# Substitutions in a nanobody designed against HypA

The target is HypA from Actinomycetes, a maturation factor that helps deliver nickel to hydrogenase. The site combines one face of a helix with neighbouring strands, chiefly the one near the C terminus.

Target sequence: MHELGITQGIAEAVLDAVADARVTCVHLEIGRLSGVVADSVRFCFDLVAEGTALEGARLEIAEPAGWGACRDCGNEFDVTGPIALCRCGGGDVAVLAGRELRIRSVEVE

Starting nanobody: QLQLVESGGGLVQAGGSMRLSCAASRNVANLNVGWHRQAPGKQRELVAKILRDIPIYADSVKGRFTISRDNTKNTVYLQMNSLKVEDTAVYYCAAADLSTGETYWGQGTQVTVSS

The two are predicted to dock like this:
Amino acid sequence: MHELGITQGIAEAVLDAVADARVTCVHLEIGRLSGVVADSVRFCFDLVAEGTALEGARLEIAEPAGWGACRDCGNEFDVTGPIALCRCGGGDVAVLAGRELRIRSVEVE
Amino acid sequence: QLQLVESGGGLVQAGGSMRLSCAASRNVANLNVGWHRQAPGKQRELVAKILRDIPIYADSVKGRFTISRDNTKNTVYLQMNSLKVEDTAVYYCAAADLSTGETYWGQGTQVTVSS
């Protein structure tokens, strides 16, 4: 699964940004439509952080819900799964939120 | 050359809020830009910085301070909430170019938190 590679990429980005500082917390956003399992990232983070400035840091993950807009009628609504249908009957839905995979912030000593 | 000019400092009561601004003479989107502070008799310390849209905070200000950037105005902001007397210091804007090793500093702005 890609969660190990994703977690390695996150760790590299944080370590590059913090230079010499000891990291105490990493805040992530992993949207519910991202295809990335937050608990798997938590597990991989412990492994990837070992022996680095991230060792012992807390990992906090927000999981924003999916949100879409129907291209037929313009209604916006929560998207909870891979197939989204507007109440107007339209299936042509733009996903506006829920695909986030990013570092929200980092805390250092 | 890069010039950084801080503004927004002054006197505030404990528990209050204040927003600092750092105007840059050119675009700083590719630089590690942030705020440091130095209280009387203490060493300069990191407060917050932002690189590639990753905000980084010292533990002493977590949950109280927010760094942000407006690249259309070449300006970096520090929103300071729930201010404590311990936050009294001169606050300096800094921008570091990691590719050259150069760091640019502003002149500093005084923040004084009274009880």

All structures here are predictions, and every outcome is computed from their interfaces rather than measured. Numbering is sequential along each chain and follows no antibody scheme.

In the starting model, nanobody Pro55, Tyr57 and Asp59 pair through their backbones with HypA Val106 and Val108. The CDR2 side chains Leu51, Ile54 and Ile56 cover a nonpolar patch formed by HypA Ala13, Ala17, Val18, Ile103 and Val108. Each mutant is compared with the parent sequence, meaning the best design up to that point.

## Lys49→Ser and Pro55→Leu

This double CDR2 mutant is superior by the score and becomes the parent sequence. Lys49 only grazes HypA Ala17, and serine has no stable target contact, but nanobody Asn32 now hydrogen-bonds to the Ala17 backbone. Leu55, like proline, rests on HypA Ser105 and pairs with Val106. This mutant alone cannot separate the two substitutions.

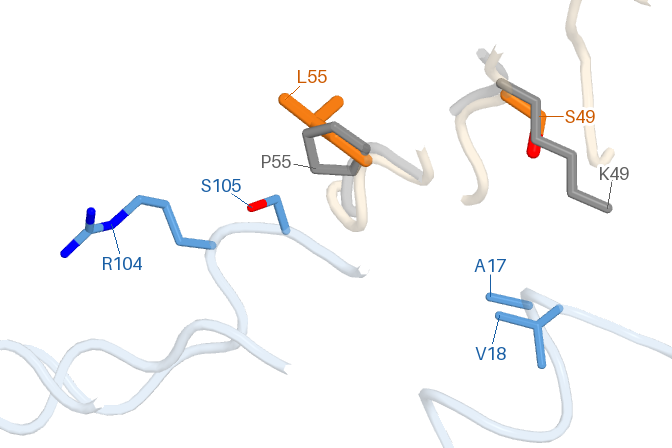
Pro55→Leu and Lys49→Ser, with old side chains gray, new ones orange, and HypA Ala17, Val18, Arg104 and Ser105 blue. In every panel, a dashed line is a polar contact in that particular model; the description keeps to bonds found in a majority of the models.

## Leu98→Lys

Lysine at this CDR3 position is expected to help, and it is carried forward. Leucine hardly reaches HypA Asp16, whereas lysine lies against it and forms a salt bridge. A long, flexible side chain plausibly suits this exposed acid on the helix, though the charge need not be the whole explanation.

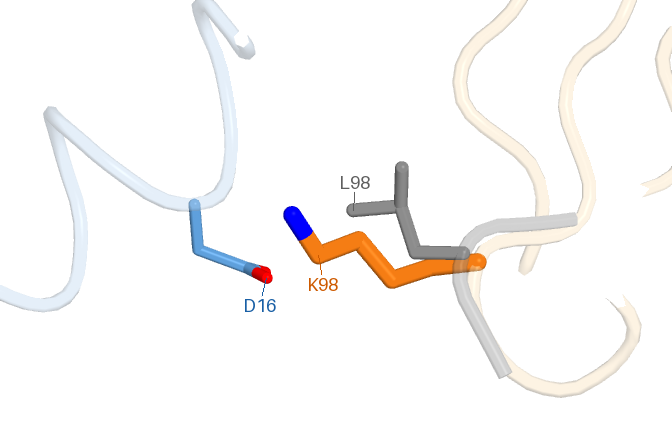
Leu98→Lys beside HypA Asp16.

## Ser49→Lys

Restoring lysine in CDR2 is far inferior by the score, so Ser49 stays. Lys49 hydrogen-bonds to the backbone of HypA Ala17, but nanobody Asn32 loses its own bond there, and Lys98 no longer packs against HypA Asp16. The longer side chain seems to make its contact at the expense of its neighbours.

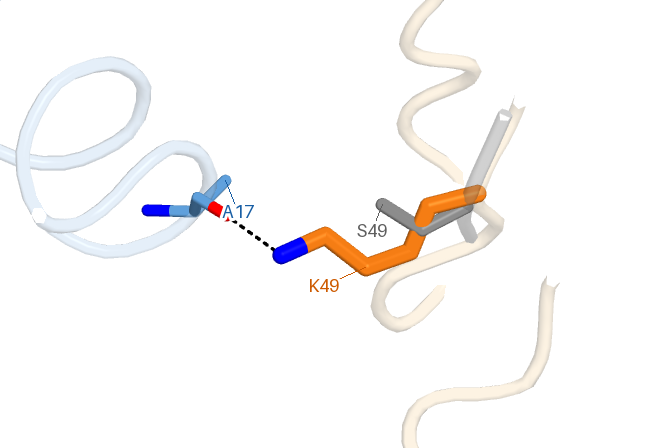
Ser49→Lys beside HypA Ala17.

## Ala58→Tyr

This CDR2 substitution is expected to hurt considerably and is dropped. Alanine just brushes HypA Val108, while tyrosine lies against both Val108 and Glu109. Next door, however, nanobody Asp59 loses its packing against HypA Thr24, suggesting that the ring disturbs the end of the paired strands.

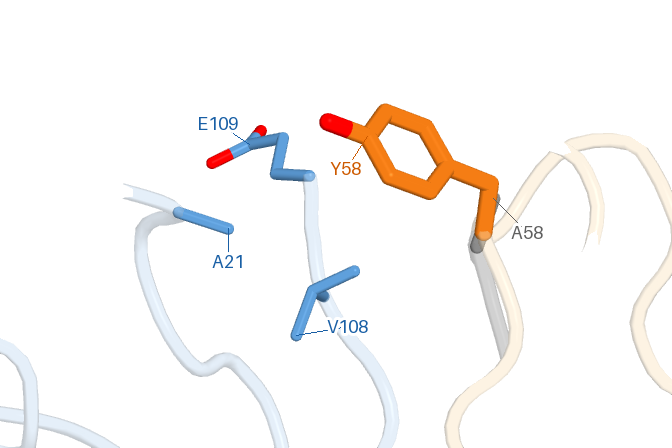
Ala58→Tyr with HypA Ala21, Val108 and Glu109.

## Leu55→Pro

Returning to proline leaves the score about the same, and the parent sequence keeps leucine. Proline retains the contact with HypA Ser105 and the backbone bond to Val106, and also touches Arg104. Taken with the reversal at position 49, this points to Ser49 as the source of the double mutant's gain.

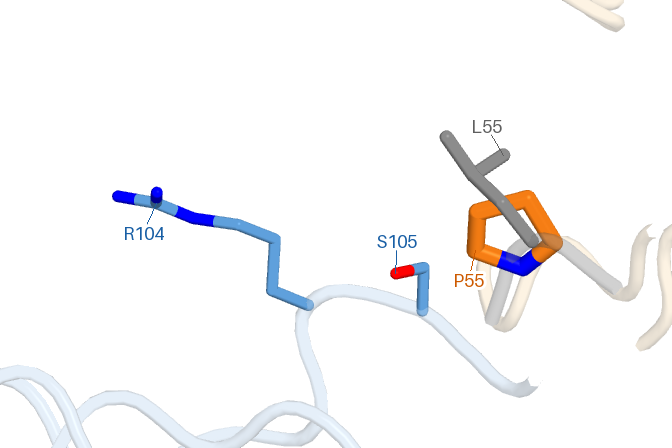
Leu55→Pro with HypA Arg104 and Ser105.

## Ile56→Val

Valine in this CDR2 position is superior by the score and joins the parent sequence. Although one methylene smaller, it still contacts HypA Ala17, Val18 and Val108, and nanobody Leu51 now reaches HypA Asp16. The smaller β-branched side chain may let the loop settle more snugly against the helix.

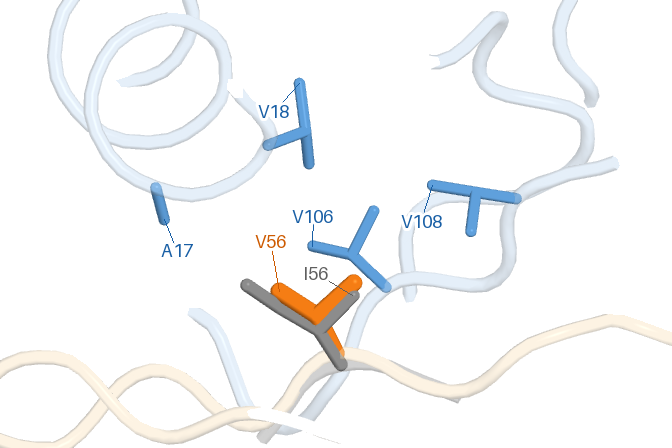
Ile56→Val among HypA Ala17, Val18, Val106 and Val108.

## Arg52→Gln

Glutamine here is expected neither to help nor to hurt, and Arg52 remains. The CDR2 arginine forms a salt bridge with HypA Asp16, while glutamine finds no lasting partner. That bridge may be worth little because nanobody Lys98 already engages the same carboxylate.

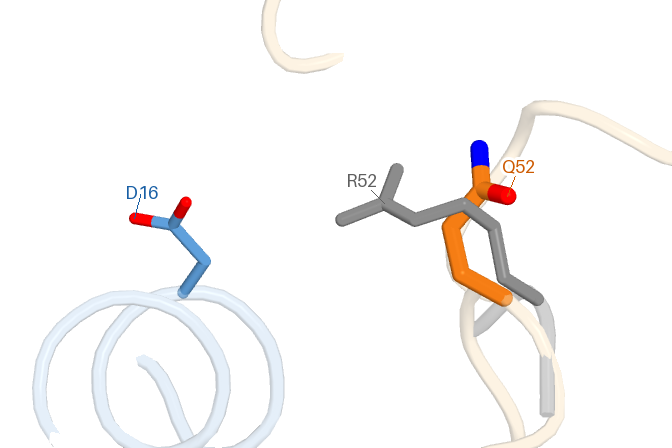
Arg52→Gln beside HypA Asp16.

## Ile54→Tyr and Leu55→Trp

With two aromatics in CDR2, the mutant is far inferior by the score and is set aside. In the parent sequence, Ile54 sits against HypA Ala13, Ala17 and Ile103, and Leu55 lies on Ser105 while pairing with Val106. The mutant cannot be placed reliably on the target, so its contacts are unknown. Crowding between helix and strand is plausible, but neither substitution can be blamed individually.

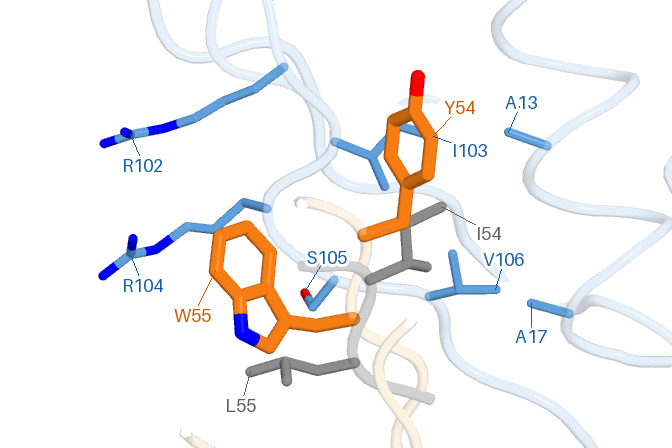
Ile54→Tyr and Leu55→Trp with HypA Ala13, Ala17 and the stretch from Arg102 to Val106.

## Tyr57→Arg

The score is essentially unchanged by arginine at this CDR2 position, so tyrosine stays. The backbone bonds to HypA Val106 and Val108 survive, while the packing against Ser105 goes. Nanobody Arg52 also loses its bridge to HypA Asp16, and framework Lys62 comes near the like-charged HypA Arg58. The backbone pairing appears to matter more than the ring.

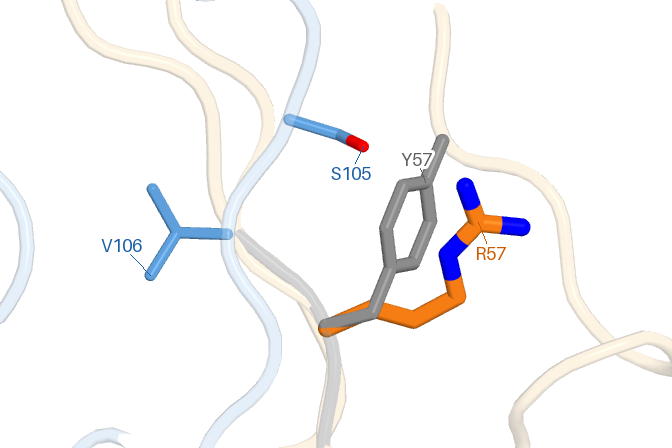
Tyr57→Arg with HypA Ser105 and Val106.

## Tyr57→Phe

Removing the hydroxyl makes no appreciable difference to the score, and the substitution is not kept. Phenylalanine preserves the packing against HypA Ser105 and the backbone bonds to Val106 and Val108, so the hydroxyl seems dispensable.

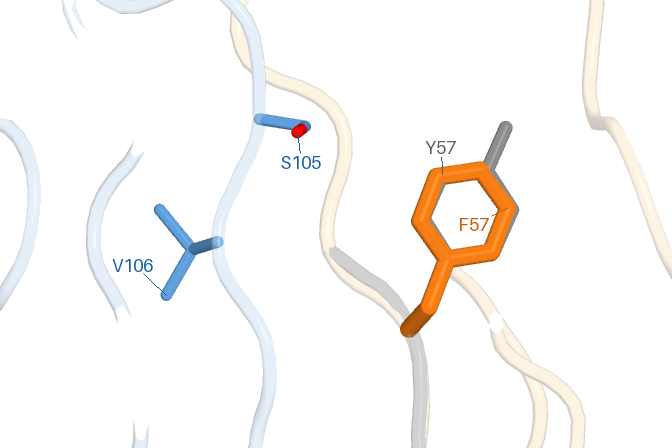
Tyr57→Phe with HypA Ser105 and Val106.

## Leu55→Pro and Lys98→Met

This pair scores about level with the parent sequence, which stands. Pro55 again keeps leucine's contacts and adds HypA Arg104. Met98 gives up the salt bridge and only skims HypA Asp16. Since proline alone is neutral in an earlier background, the Lys98 bridge looks dispensable here, perhaps because nanobody Arg52 also pairs with Asp16. The contacts do not explain why lysine improves on leucine yet methionine is tolerated.

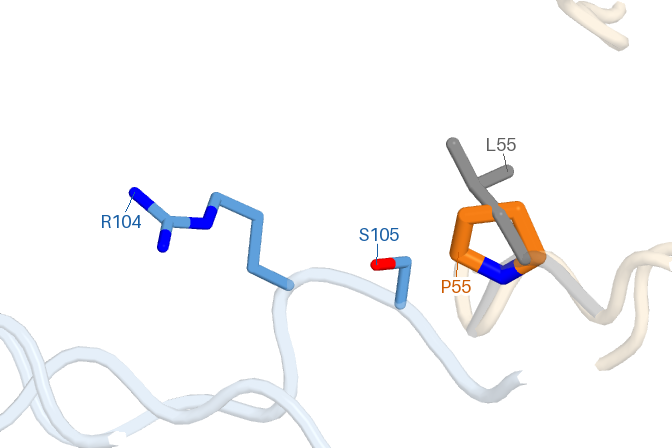
Leu55→Pro with HypA Arg104 and Ser105.

## Leu55→Arg

No real effect is expected from arginine, and Leu55 is retained. The contact with HypA Ser105 disappears, but the backbone bond to Val106 holds. With leucine, proline and arginine all comparable, this position probably contributes mainly through its backbone.

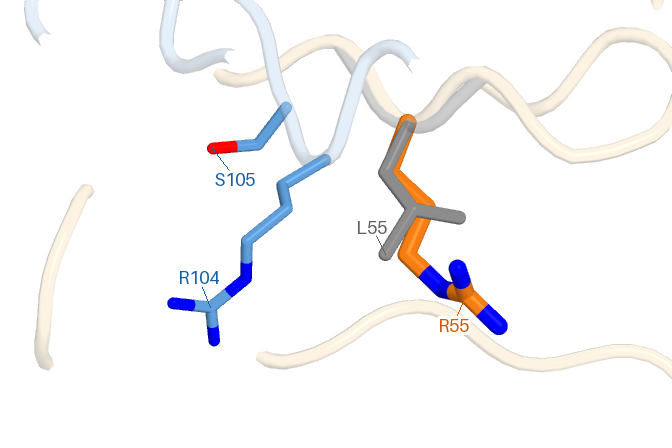
Leu55→Arg with HypA Arg104 and Ser105.

## Tyr57→Asp

Aspartate is expected to hurt a great deal and is not adopted. The backbone bonds to HypA Val106 and Val108 persist, but the Ser105 contact is lost. Nanobody Arg52 lets go of HypA Asp16, and nanobody Lys62 approaches HypA Arg58.

Arginine at position 57 causes the same changes without penalty, so the contacts do not explain the difference. Charge is a reasonable guess: aspartate brings a carboxylate to a strand bearing HypA Glu107 and Glu109, with nanobody Asp59 already close to Glu107.

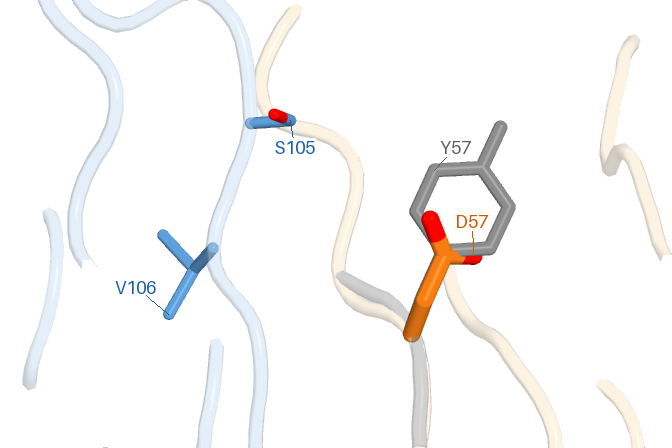
Tyr57→Asp with HypA Ser105 and Val106.

## Arg52→Tyr

This mutant is neither superior nor inferior by the score, so arginine stays. Like glutamine, tyrosine forfeits the salt bridge to HypA Asp16 and makes no persistent contact instead. Again the bridge seems optional while nanobody Lys98 is present.

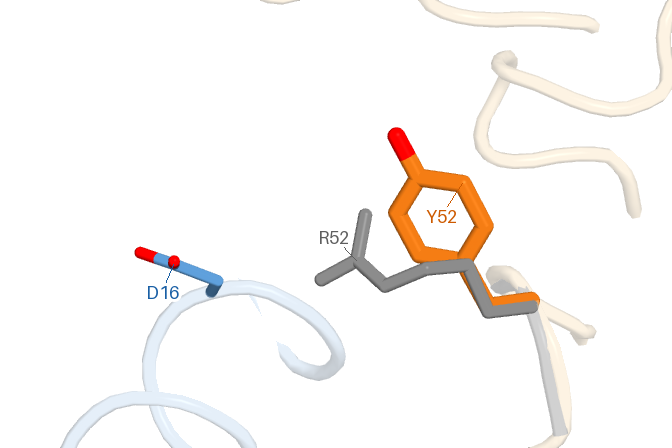
Arg52→Tyr beside HypA Asp16.

## Tyr57→Gln

Glutamine leaves the score much as it is and is not carried forward. It keeps the backbone pairing with HypA Val106 and Val108 and loses the Ser105 contact, while nanobody Lys62 again nears HypA Arg58. Tolerance of a neutral polar residue suggests that aspartate's problem is its charge or short shape rather than polarity itself.

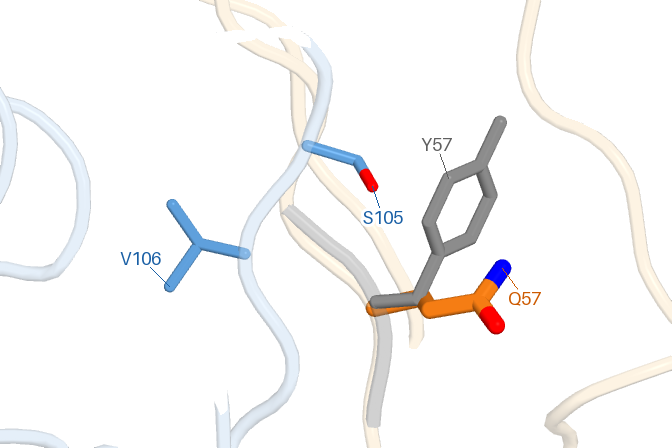
Tyr57→Gln with HypA Ser105 and Val106.

## Asn30→Asp

This CDR1 substitution is expected to be neutral, and Asn30 remains. Neither side chain holds a contact with HypA, which probably explains why a new negative charge is tolerated here.

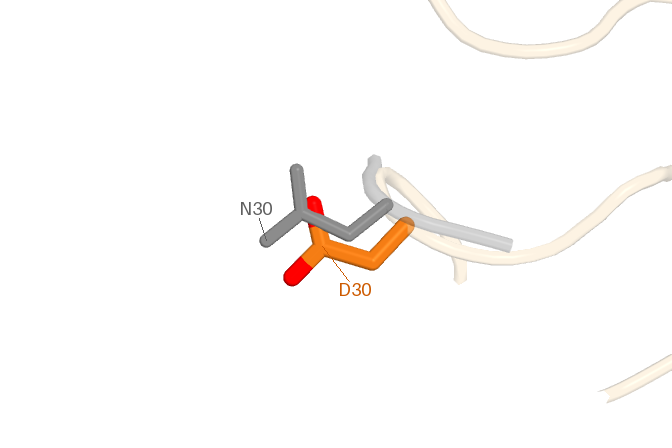
Asn30→Asp, with no HypA residue close enough to be drawn.

## The resulting design

The best design carries Lys49→Ser, Pro55→Leu, Ile56→Val and Leu98→Lys. It is far superior to the starting nanobody by the score, and its interface is predicted with confidence.

Final sequence: QLQLVESGGGLVQAGGSMRLSCAASRNVANLNVGWHRQAPGKQRELVASILRDILVYADSVKGRFTISRDNTKNTVYLQMNSLKVEDTAVYYCAAADKSTGETYWGQGTQVTVSS

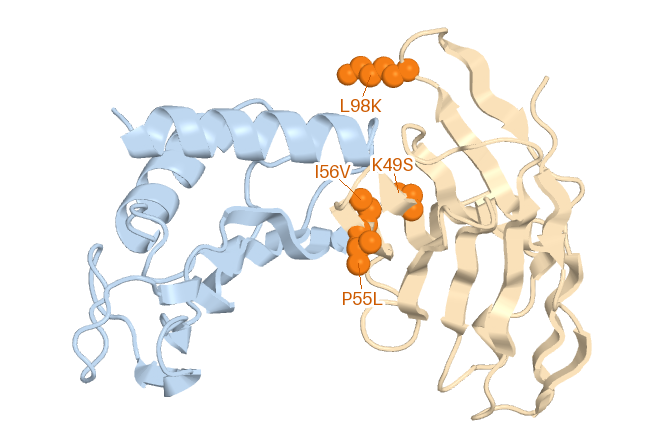
The whole final complex, with HypA pale blue, the nanobody pale orange, and side chains that differ from the start as orange spheres.

## What HypA wants from a binder

The predictions favor a binder whose backbone at positions 55, 57 and 59 pairs with HypA Val106 and Val108. Beside that pairing, aliphatic side chains at 51, 54 and 56 cover the patch around HypA Ala17, with valine preferred to isoleucine at 56. Framework Asp59 and Lys62 add hydrogen bonds to HypA Thr24 and Ser105 respectively, though neither position is varied.

Along the helix, the models prefer a small serine at binder position 49, which appears to leave Asn32 free to bond to HypA Ala17. Lysine beats leucine at 98, opposite HypA Asp16, although either the Arg52 or the Lys98 salt bridge can apparently be spared while the other remains.

Binder positions 55 and 57 accept quite varied side chains. The predictions argue against lysine at 49, aspartate at 57, tyrosine at 58, and the combination of tyrosine at 54 with tryptophan at 55.